User: My target is a tryparedoxin-like protein from Eleutherozoa.

Target sequence: MSDSMVALLGPTLEGQGGASVDTQTLIGDDKYVGLYFSAHWCPPCRAFTPKLAEFYKKFKAKPEKKDQFEIVFISSDQDEAQCKEYFAEMPWLMLPFADRAKKGELGKKFGVSGIPTLIILKSTNGEIVNRQGREAVMVDPEGEDFPWTN

Starting minibinder: GEEERRRAEREAKEILRYLAEKKGLNVENVKNPEELQKFFDEIYEYYEKYPEEFSREEKEAYDKLEKLVSKWMYDDEEKAFRAFKEFLRSN

Backbone model:
Amino acid sequence: MSDSMVALLGPTLEGQGGASVDTQTLIGDDKYVGLYFSAHWCPPCRAFTPKLAEFYKKFKAKPEKKDQFEIVFISSDQDEAQCKEYFAEMPWLMLPFADRAKKGELGKKFGVSGIPTLIILKSTNGEIVNRQGREAVMVDPEGEDFPWTN
Amino acid sequence: GEEERRRAEREAKEILRYLAEKKGLNVENVKNPEELQKFFDEIYEYYEKYPEEFSREEKEAYDKLEKLVSKWMYDDEEKAFRAFKEFLRSN
Repeated sequence: MSDSMVALLGPTLEGQGGASVDTQTLIGDDKYVGLYFSAHWCPPCRAFTPKLAEFYKKFKAKPEKKDQFEIVFISSDQDEAQCKEYFAEMPWLMLPFADRAKKGELGKKFGVSGIPTLIILKSTNGEIVNRQGREAVMVDPEGEDFPWTN
Repeated sequence: GEEERRRAEREAKEILRYLAEKKGLNVENVKNPEELQKFFDEIYEYYEKYPEEFSREEKEAYDKLEKLVSKWMYDDEEKAFRAFKEFLRSN
């Protein structure tokens, strides 16, 4: 594998309540990871996050699909308190806020030039499945064509 | 190219002013980043609540506005606010 989720995101991610989640658990055949670049101060982000949360909850409610997708929030918030306040609205995982270097590296690697941005990756090698996951969620809110391979 | 970008910006500005008027908001009253947040929150709420009130052309203009705002909002709230003010003053 060229760039697995552990190589891209580090060994540990954060869940709700400060839970520690091993990044290895996201890796597997037919598993995808959405990198969600967002910030609480950003109005289009606040408009999109509830829609992404609704999509995610519907997706996870389907037993045959729930293990195929995970979202990792990558915060552009200015401090950890704002980041955590925003994350409380999200049912998925986040890159630990302290890892500002990794946040910057991911932004450059994937060419992120605006937020919100959702990029869909294969979990095993970091191959980009779709760079416009926000648009995909908006036009396919039930995920019928997930993972939106181009 | 550059002409297409300027046309998209004009269309985005027109739909923004239209939406602001419909909500009773004045774009000139946005004086800081916090007010910018509230302003766009109301704009987006209105557009999304009443999608059948907009023509195809207006929806296309809104998409251009949304893409532009997303680019302003990348990493620095103060830079986003200054980009908004410059957008209002251009052309």

Advisor: Everything I say about structures and binding comes from computational prediction, with nothing measured.

User: What's the binding outcome of E66H/A80Y?

Advisor: A predicted reduction, so the starting design stays. Glu66, in binder helix 3, forms a salt bridge with the target's Arg134. His66 instead hydrogen-bonds to that arginine and the target's Pro44 backbone, while Tyr80 in helix 4 leans on the target's Trp41, which Ala80 only grazes. Losing the charge at 66 may hurt, but the binder's Asp63 takes up a bridge to Arg134, and neither mutation is tested separately.

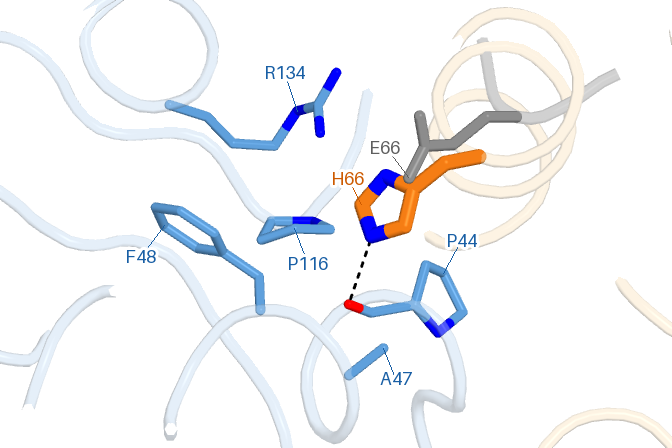
E66H near the target's Pro44, Pro116 and Arg134, with the old side chain gray, the new one orange and target residues blue. Throughout, dashed lines are the polar contacts of just the one model drawn; only those that persist from model to model count as bonds in the text.

User: Would ordering E66D give me a better binder than I have now?

Advisor: Yes, a far better one is predicted, and it becomes the best design so far. Asp66 keeps the salt bridge to the target's Arg134 with a side chain one carbon shorter. The binder's Met73 gains contact with the target's Ile115, and Ala80 with Trp41, though Tyr44 leaves the target's Pro43. The shorter acid may let helix 3 sit more snugly.

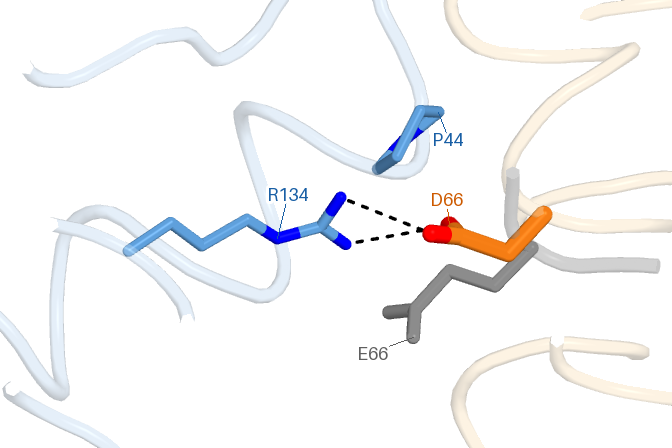
E66D beside the target's Pro44 and Arg134.

User: I'm thinking about M73S. Is it worth it?

Advisor: Probably not; binding is predicted to fall sharply. Met73, in binder helix 3, lies against the target's Trp41, Cys42, Pro43 and Ile115. Serine reaches only Trp41 and Cys42. A small polar side chain probably leaves this hydrophobic patch poorly filled.

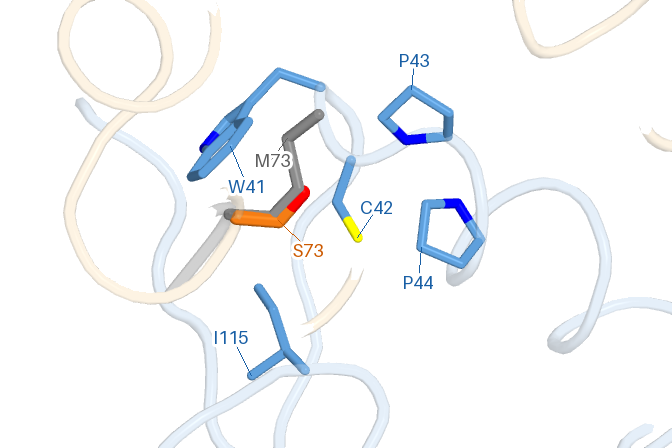
M73S among the target's Trp41, Cys42, Pro43 and Ile115.

User: What does Q37I/S70V do to binding?

Advisor: It brings a predicted improvement, and both mutations join E66D in the best design so far. In binder helix 2, Ile37 keeps glutamine's contact with the target's Trp41 and adds Pro43. In helix 3, Val70 gives up serine's side-chain hydrogen bond to the target's Ile115, keeps the backbone-to-backbone one, and nestles against Pro44, Gly114 and Ile115. Both put nonpolar groups on a nonpolar surface, so either could be responsible.

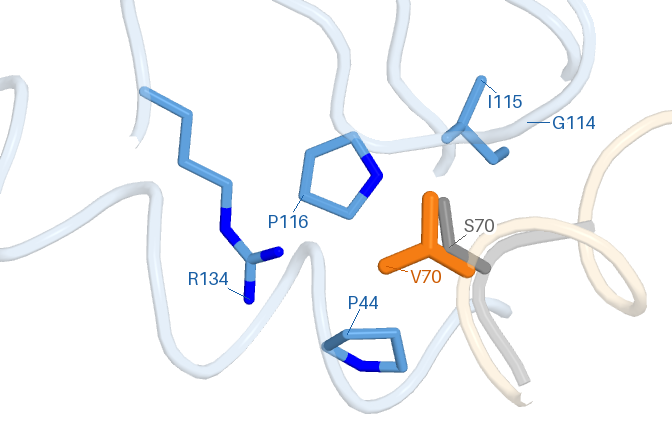
S70V with the target's Pro44, Gly114 and Ile115.

User: Would adding E48D give me a better binder?

Advisor: No, the prediction is an equivalent binder, so Glu48 stays. Either acid at this helix 2 position forms a salt bridge with the target's Lys51. Lysine's flexibility may accommodate both lengths.

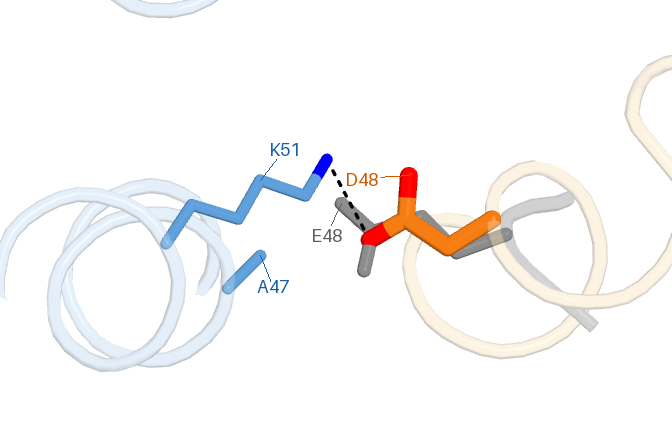
E48D near the target's Ala47 and Lys51.

User: Is F40M/M73S worth trying?

Advisor: Probably not; a large loss of binding is expected. Met40, in binder helix 2, touches the target's Pro43 as Phe40 does. But the binder shifts, and Ser73 only brushes the target's Ile115, abandoning methionine's contacts from Trp41 through Pro44. The binder's Tyr74 also loses a hydrogen bond to the target's Val112 backbone. M73S is damaging alone, so this says little about F40M.

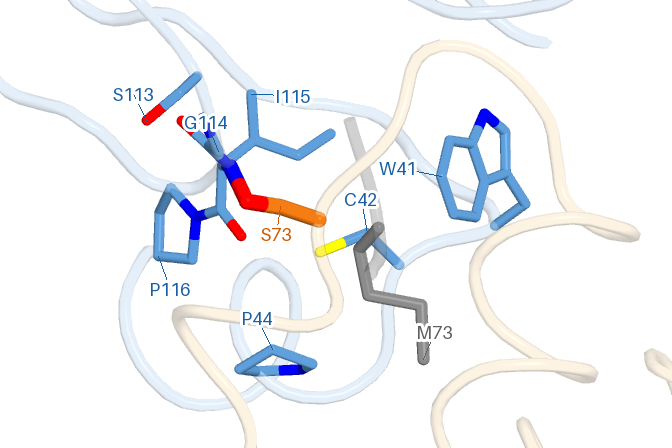
M73S near the target's Trp41, Cys42, Pro44 and Ile115.

User: What's the binding outcome of Y74G?

Advisor: A large predicted reduction. Tyr74, in the binder loop after helix 3, covers the target's Val112, Ser113 and Gly114 and hydrogen-bonds to the Val112 backbone. With glycine, the binder cannot be placed reliably. Removing the ring and loosening the loop could both contribute.

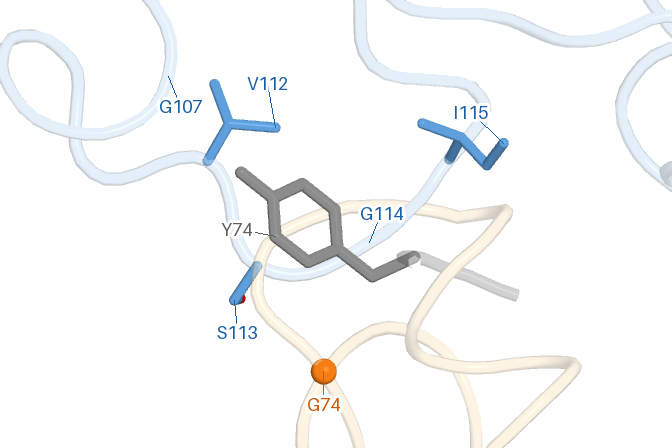
Y74G laid onto the earlier design's pose, beside the target's Val112, Ser113 and Gly114.

User: Would ordering D41W get me a better binder?

Advisor: No, a much worse one is predicted. Asp41, in binder helix 2, forms a salt bridge with the target's Arg46 and touches Pro43. Tryptophan leaves the binding position uncertain, so its contacts are unknown. It is bulky and, perhaps more importantly, cannot offset the arginine's charge.

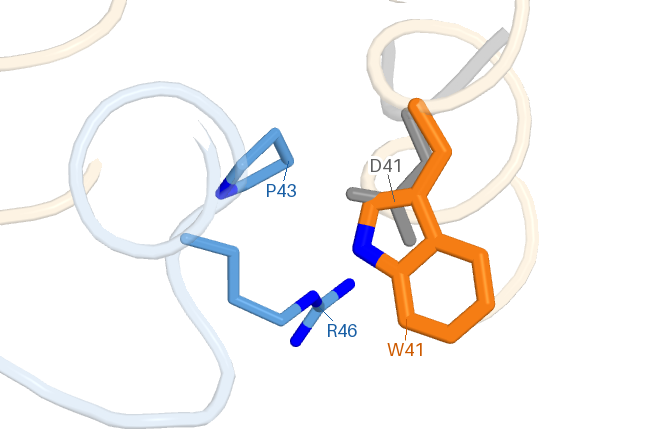
D41W laid onto the earlier design's pose, near the target's Pro43 and Arg46.

User: I'm considering E11L/M73S. Worth it?

Advisor: Probably not; binding is predicted to drop. Position 11, in binder helix 1, has no consistent target contact as either residue. Ser73 keeps the target's Trp41 and Cys42 and gains a backbone hydrogen bond with Ile115, but loses methionine's hold on Pro43 and Pro44. The drop is milder than in the earlier steps with M73S, though the contacts don't establish why.

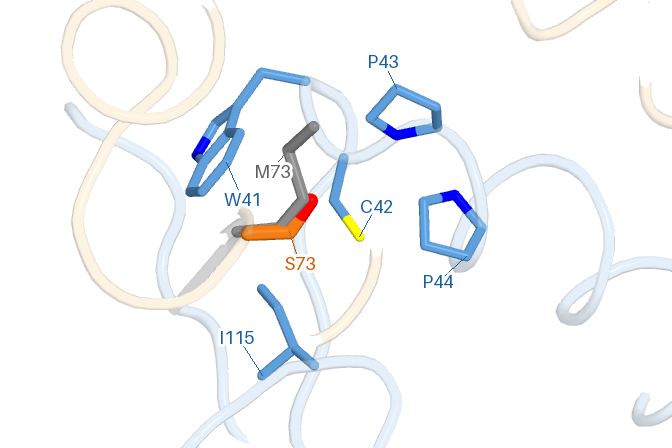
M73S with the target's Trp41, Cys42, Pro43, Pro44 and Ile115.

User: How does I37V affect binding?

Advisor: No meaningful shift is predicted, and Ile37 stays. The smaller valine still meets the target's Pro43 but no longer reaches Trp41. That suggests the tryptophan contact from this binder position is dispensable.

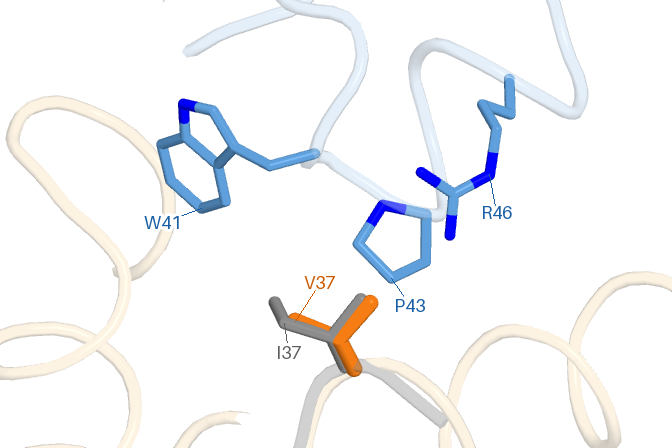
I37V near the target's Trp41 and Pro43.

User: Would D66Y give me a better binder?

Advisor: No, it is expected to be far worse. Tyrosine removes Asp66's salt bridge with the target's Arg134, and no dependable binding arrangement emerges. Taken with the glutamate and histidine designs, this suggests the site suits a short, negatively charged side chain.

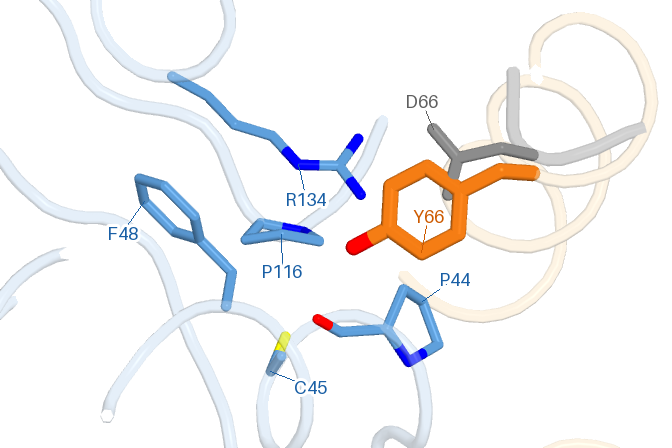
D66Y laid onto the earlier design's pose, near the target's Pro44, Pro116 and Arg134.

User: What about Y74N? Is that worthwhile?

Advisor: Probably not; weaker binding is predicted. Asn74 still touches the target's Ser113 and Gly114 and hydrogen-bonds to the Gly114 backbone, but loses tyrosine's contact and hydrogen bond with Val112. It costs less than glycine, suggesting that a smaller polar side chain does part of tyrosine's job.

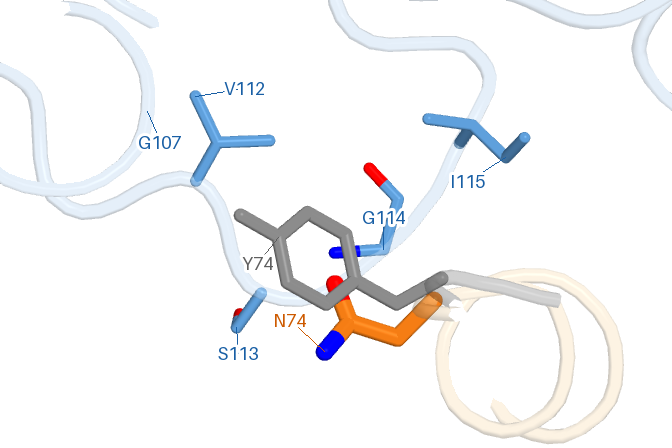
Y74N beside the target's Val112, Ser113 and Gly114.

User: What's the outcome for F40M/Y44F?

Advisor: A large reduction in predicted binding. Met40 keeps phenylalanine's contact with the target's Pro43. One turn along binder helix 2, Phe44 keeps the target's Pro43 and Pro44 but loses tyrosine's contact with Ala47. The binder's Tyr74 also loses its hydrogen bond to the target's Val112. Small changes here may disturb how the whole binder sits, but I can't separate the two mutations.

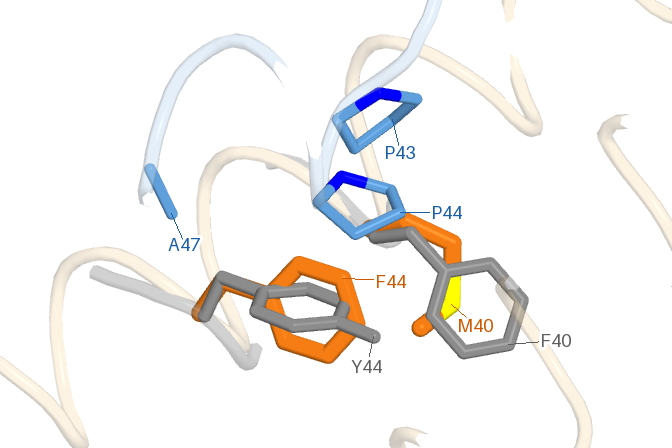
F40M/Y44F with the target's Pro43, Pro44 and Ala47.

User: Would ordering M73S/Y74G improve on what I have?

Advisor: No, the prediction is a far worse binder, with no trustworthy placement on the target. The pair removes both the methionine that covers the target's Trp41 through Pro44 and the tyrosine that covers Val112 through Gly114. Each mutation is already very costly alone.

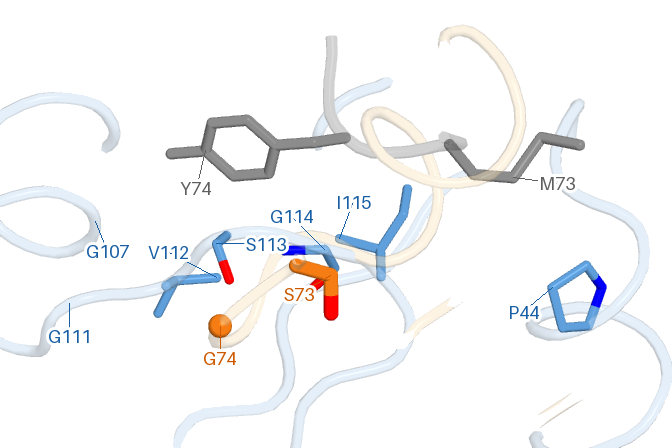
M73S/Y74G laid onto the earlier design's pose, near the target's Pro44 and Val112 through Ile115.

User: I'm thinking about D41N. Worth a try?

Advisor: Probably not; predicted binding falls steeply. Asparagine is about the size of Asp41 but neutral, so it cannot form the salt bridge with the target's Arg46. As with tryptophan, the binder's position becomes uncertain. Since size hardly changes this time, the negative charge is probably what matters.

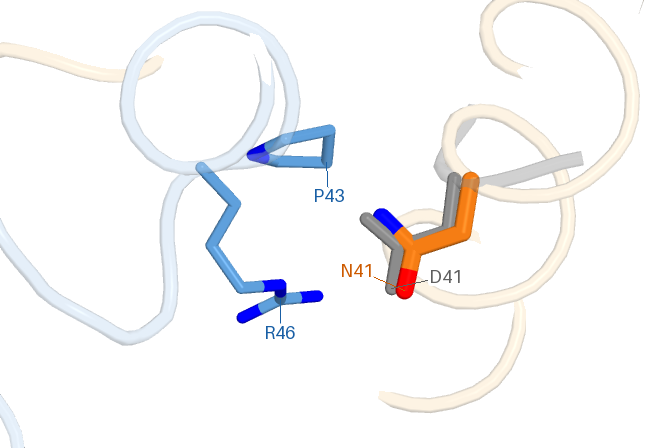
D41N laid onto the earlier design's pose, beside the target's Pro43 and Arg46.

User: What does M73I do to binding?

Advisor: It gives a large predicted reduction. Ile73 keeps the target's Trp41 and Cys42 and picks up Ile115, but loses methionine's contacts with Pro43 and Pro44. Being hydrophobic is evidently not enough. Methionine's long, flexible, unbranched chain probably reaches where isoleucine and serine cannot.

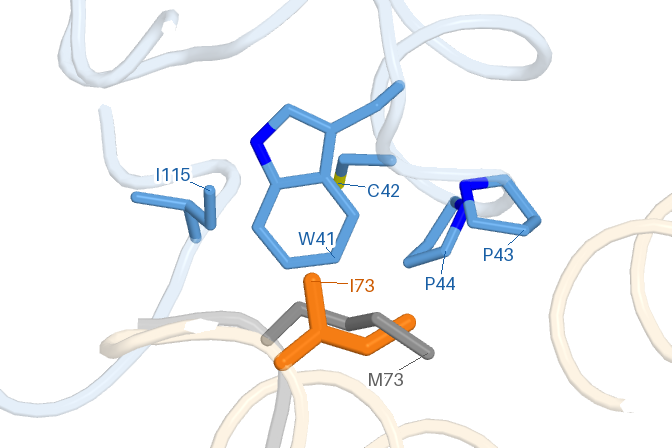
M73I among the target's Trp41, Cys42, Pro43, Pro44 and Ile115.

User: Would D76R make a better binder?

Advisor: No, a much worse one is expected. Asp76, in the binder loop before helix 4, only skims the target's Trp41 and Gln78, and arginine makes no lasting target contact. The contacts don't explain so large a loss. Reversing the charge might unsettle the loop that carries Tyr74, but that is a guess.

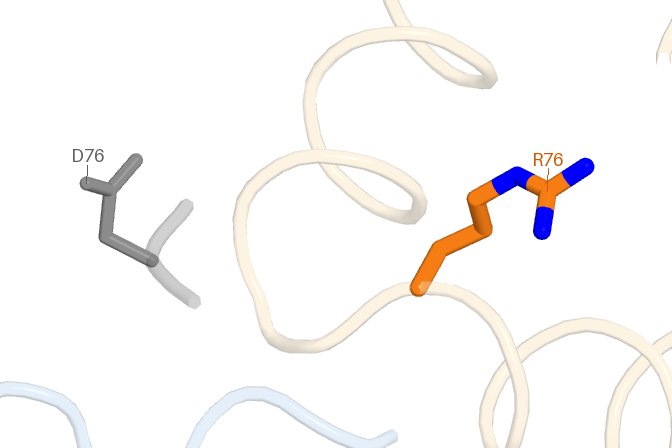
D76R with the old binder laid onto the new pose, and no target residue close enough to draw.

User: Is V70Y/E77M worth making?

Advisor: Probably not; a large drop in binding is predicted. Tyr70 keeps valine's contacts with the target's Gly114 and Ile115, including the backbone hydrogen bond, but loses Pro44. In binder helix 4, Met77 touches the target's Trp41 as Glu77 does and adds Gln78. The ring at 70 may fit poorly, or the lost charge at 77 may matter; this step cannot distinguish them.

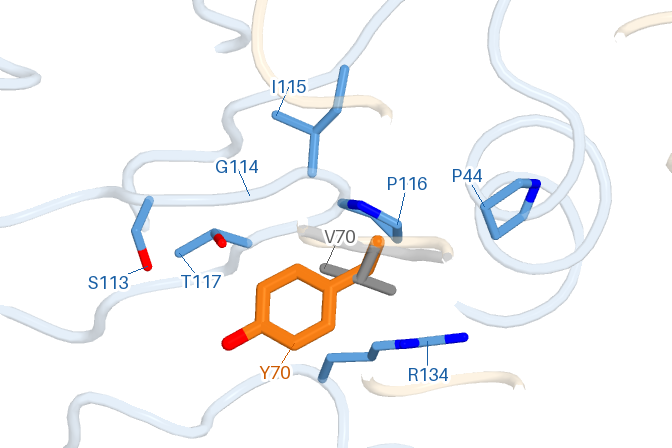
V70Y near the target's Pro44, Gly114, Ile115 and Pro116.

User: Which design comes out best overall?

Advisor: The one carrying Q37I/E66D/S70V. It is predicted to bind far better than the starting design, with a confidently modelled interface.

Final sequence: GEEERRRAEREAKEILRYLAEKKGLNVENVKNPEELIKFFDEIYEYYEKYPEEFSREEKEAYDKLDKLVVKWMYDDEEKAFRAFKEFLRSN

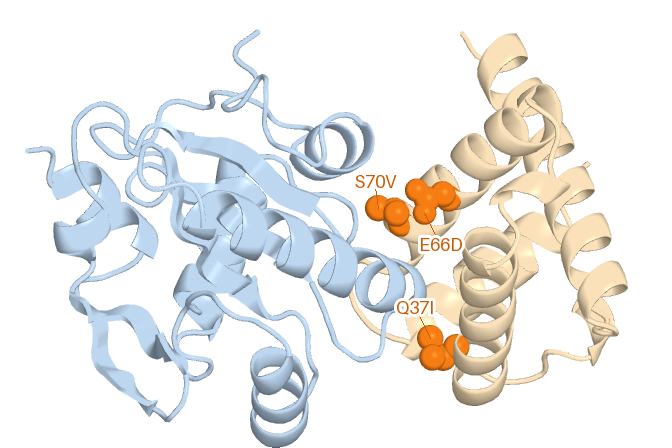
The whole final complex, with the target pale blue, the binder pale orange and the side chains that differ from the start as orange spheres.

User: So what does this target want from a binder?

Advisor: The predictions favor nonpolar cover over the target's Trp41 through Pro44, with acids facing the nearby basic residues. Binder position 73 does best with methionine, and 74 with a tyrosine lying along the target's Val112 through Gly114. Isoleucine or valine serves at 37, and valine at 70 fits between the target's Pro44 and Ile115, although its benefit is only seen together with Q37I. The binder's Phe40, Tyr44 and Val69 complete the cover on the prolines, and Glu77 rests against the target's Trp41.

For the salt bridges, the predictions favor aspartate at binder position 41 opposite the target's Arg46, aspartate over glutamate at 66 opposite Arg134, and either acid at 48 opposite Lys51.

They argue against neutral replacements at binder positions 41 and 66, shorter or branched side chains at 73, small residues at 74 and arginine at 76. F40M/Y44F and V70Y/E77M are also disfavored as pairs, with the individual effects unresolved.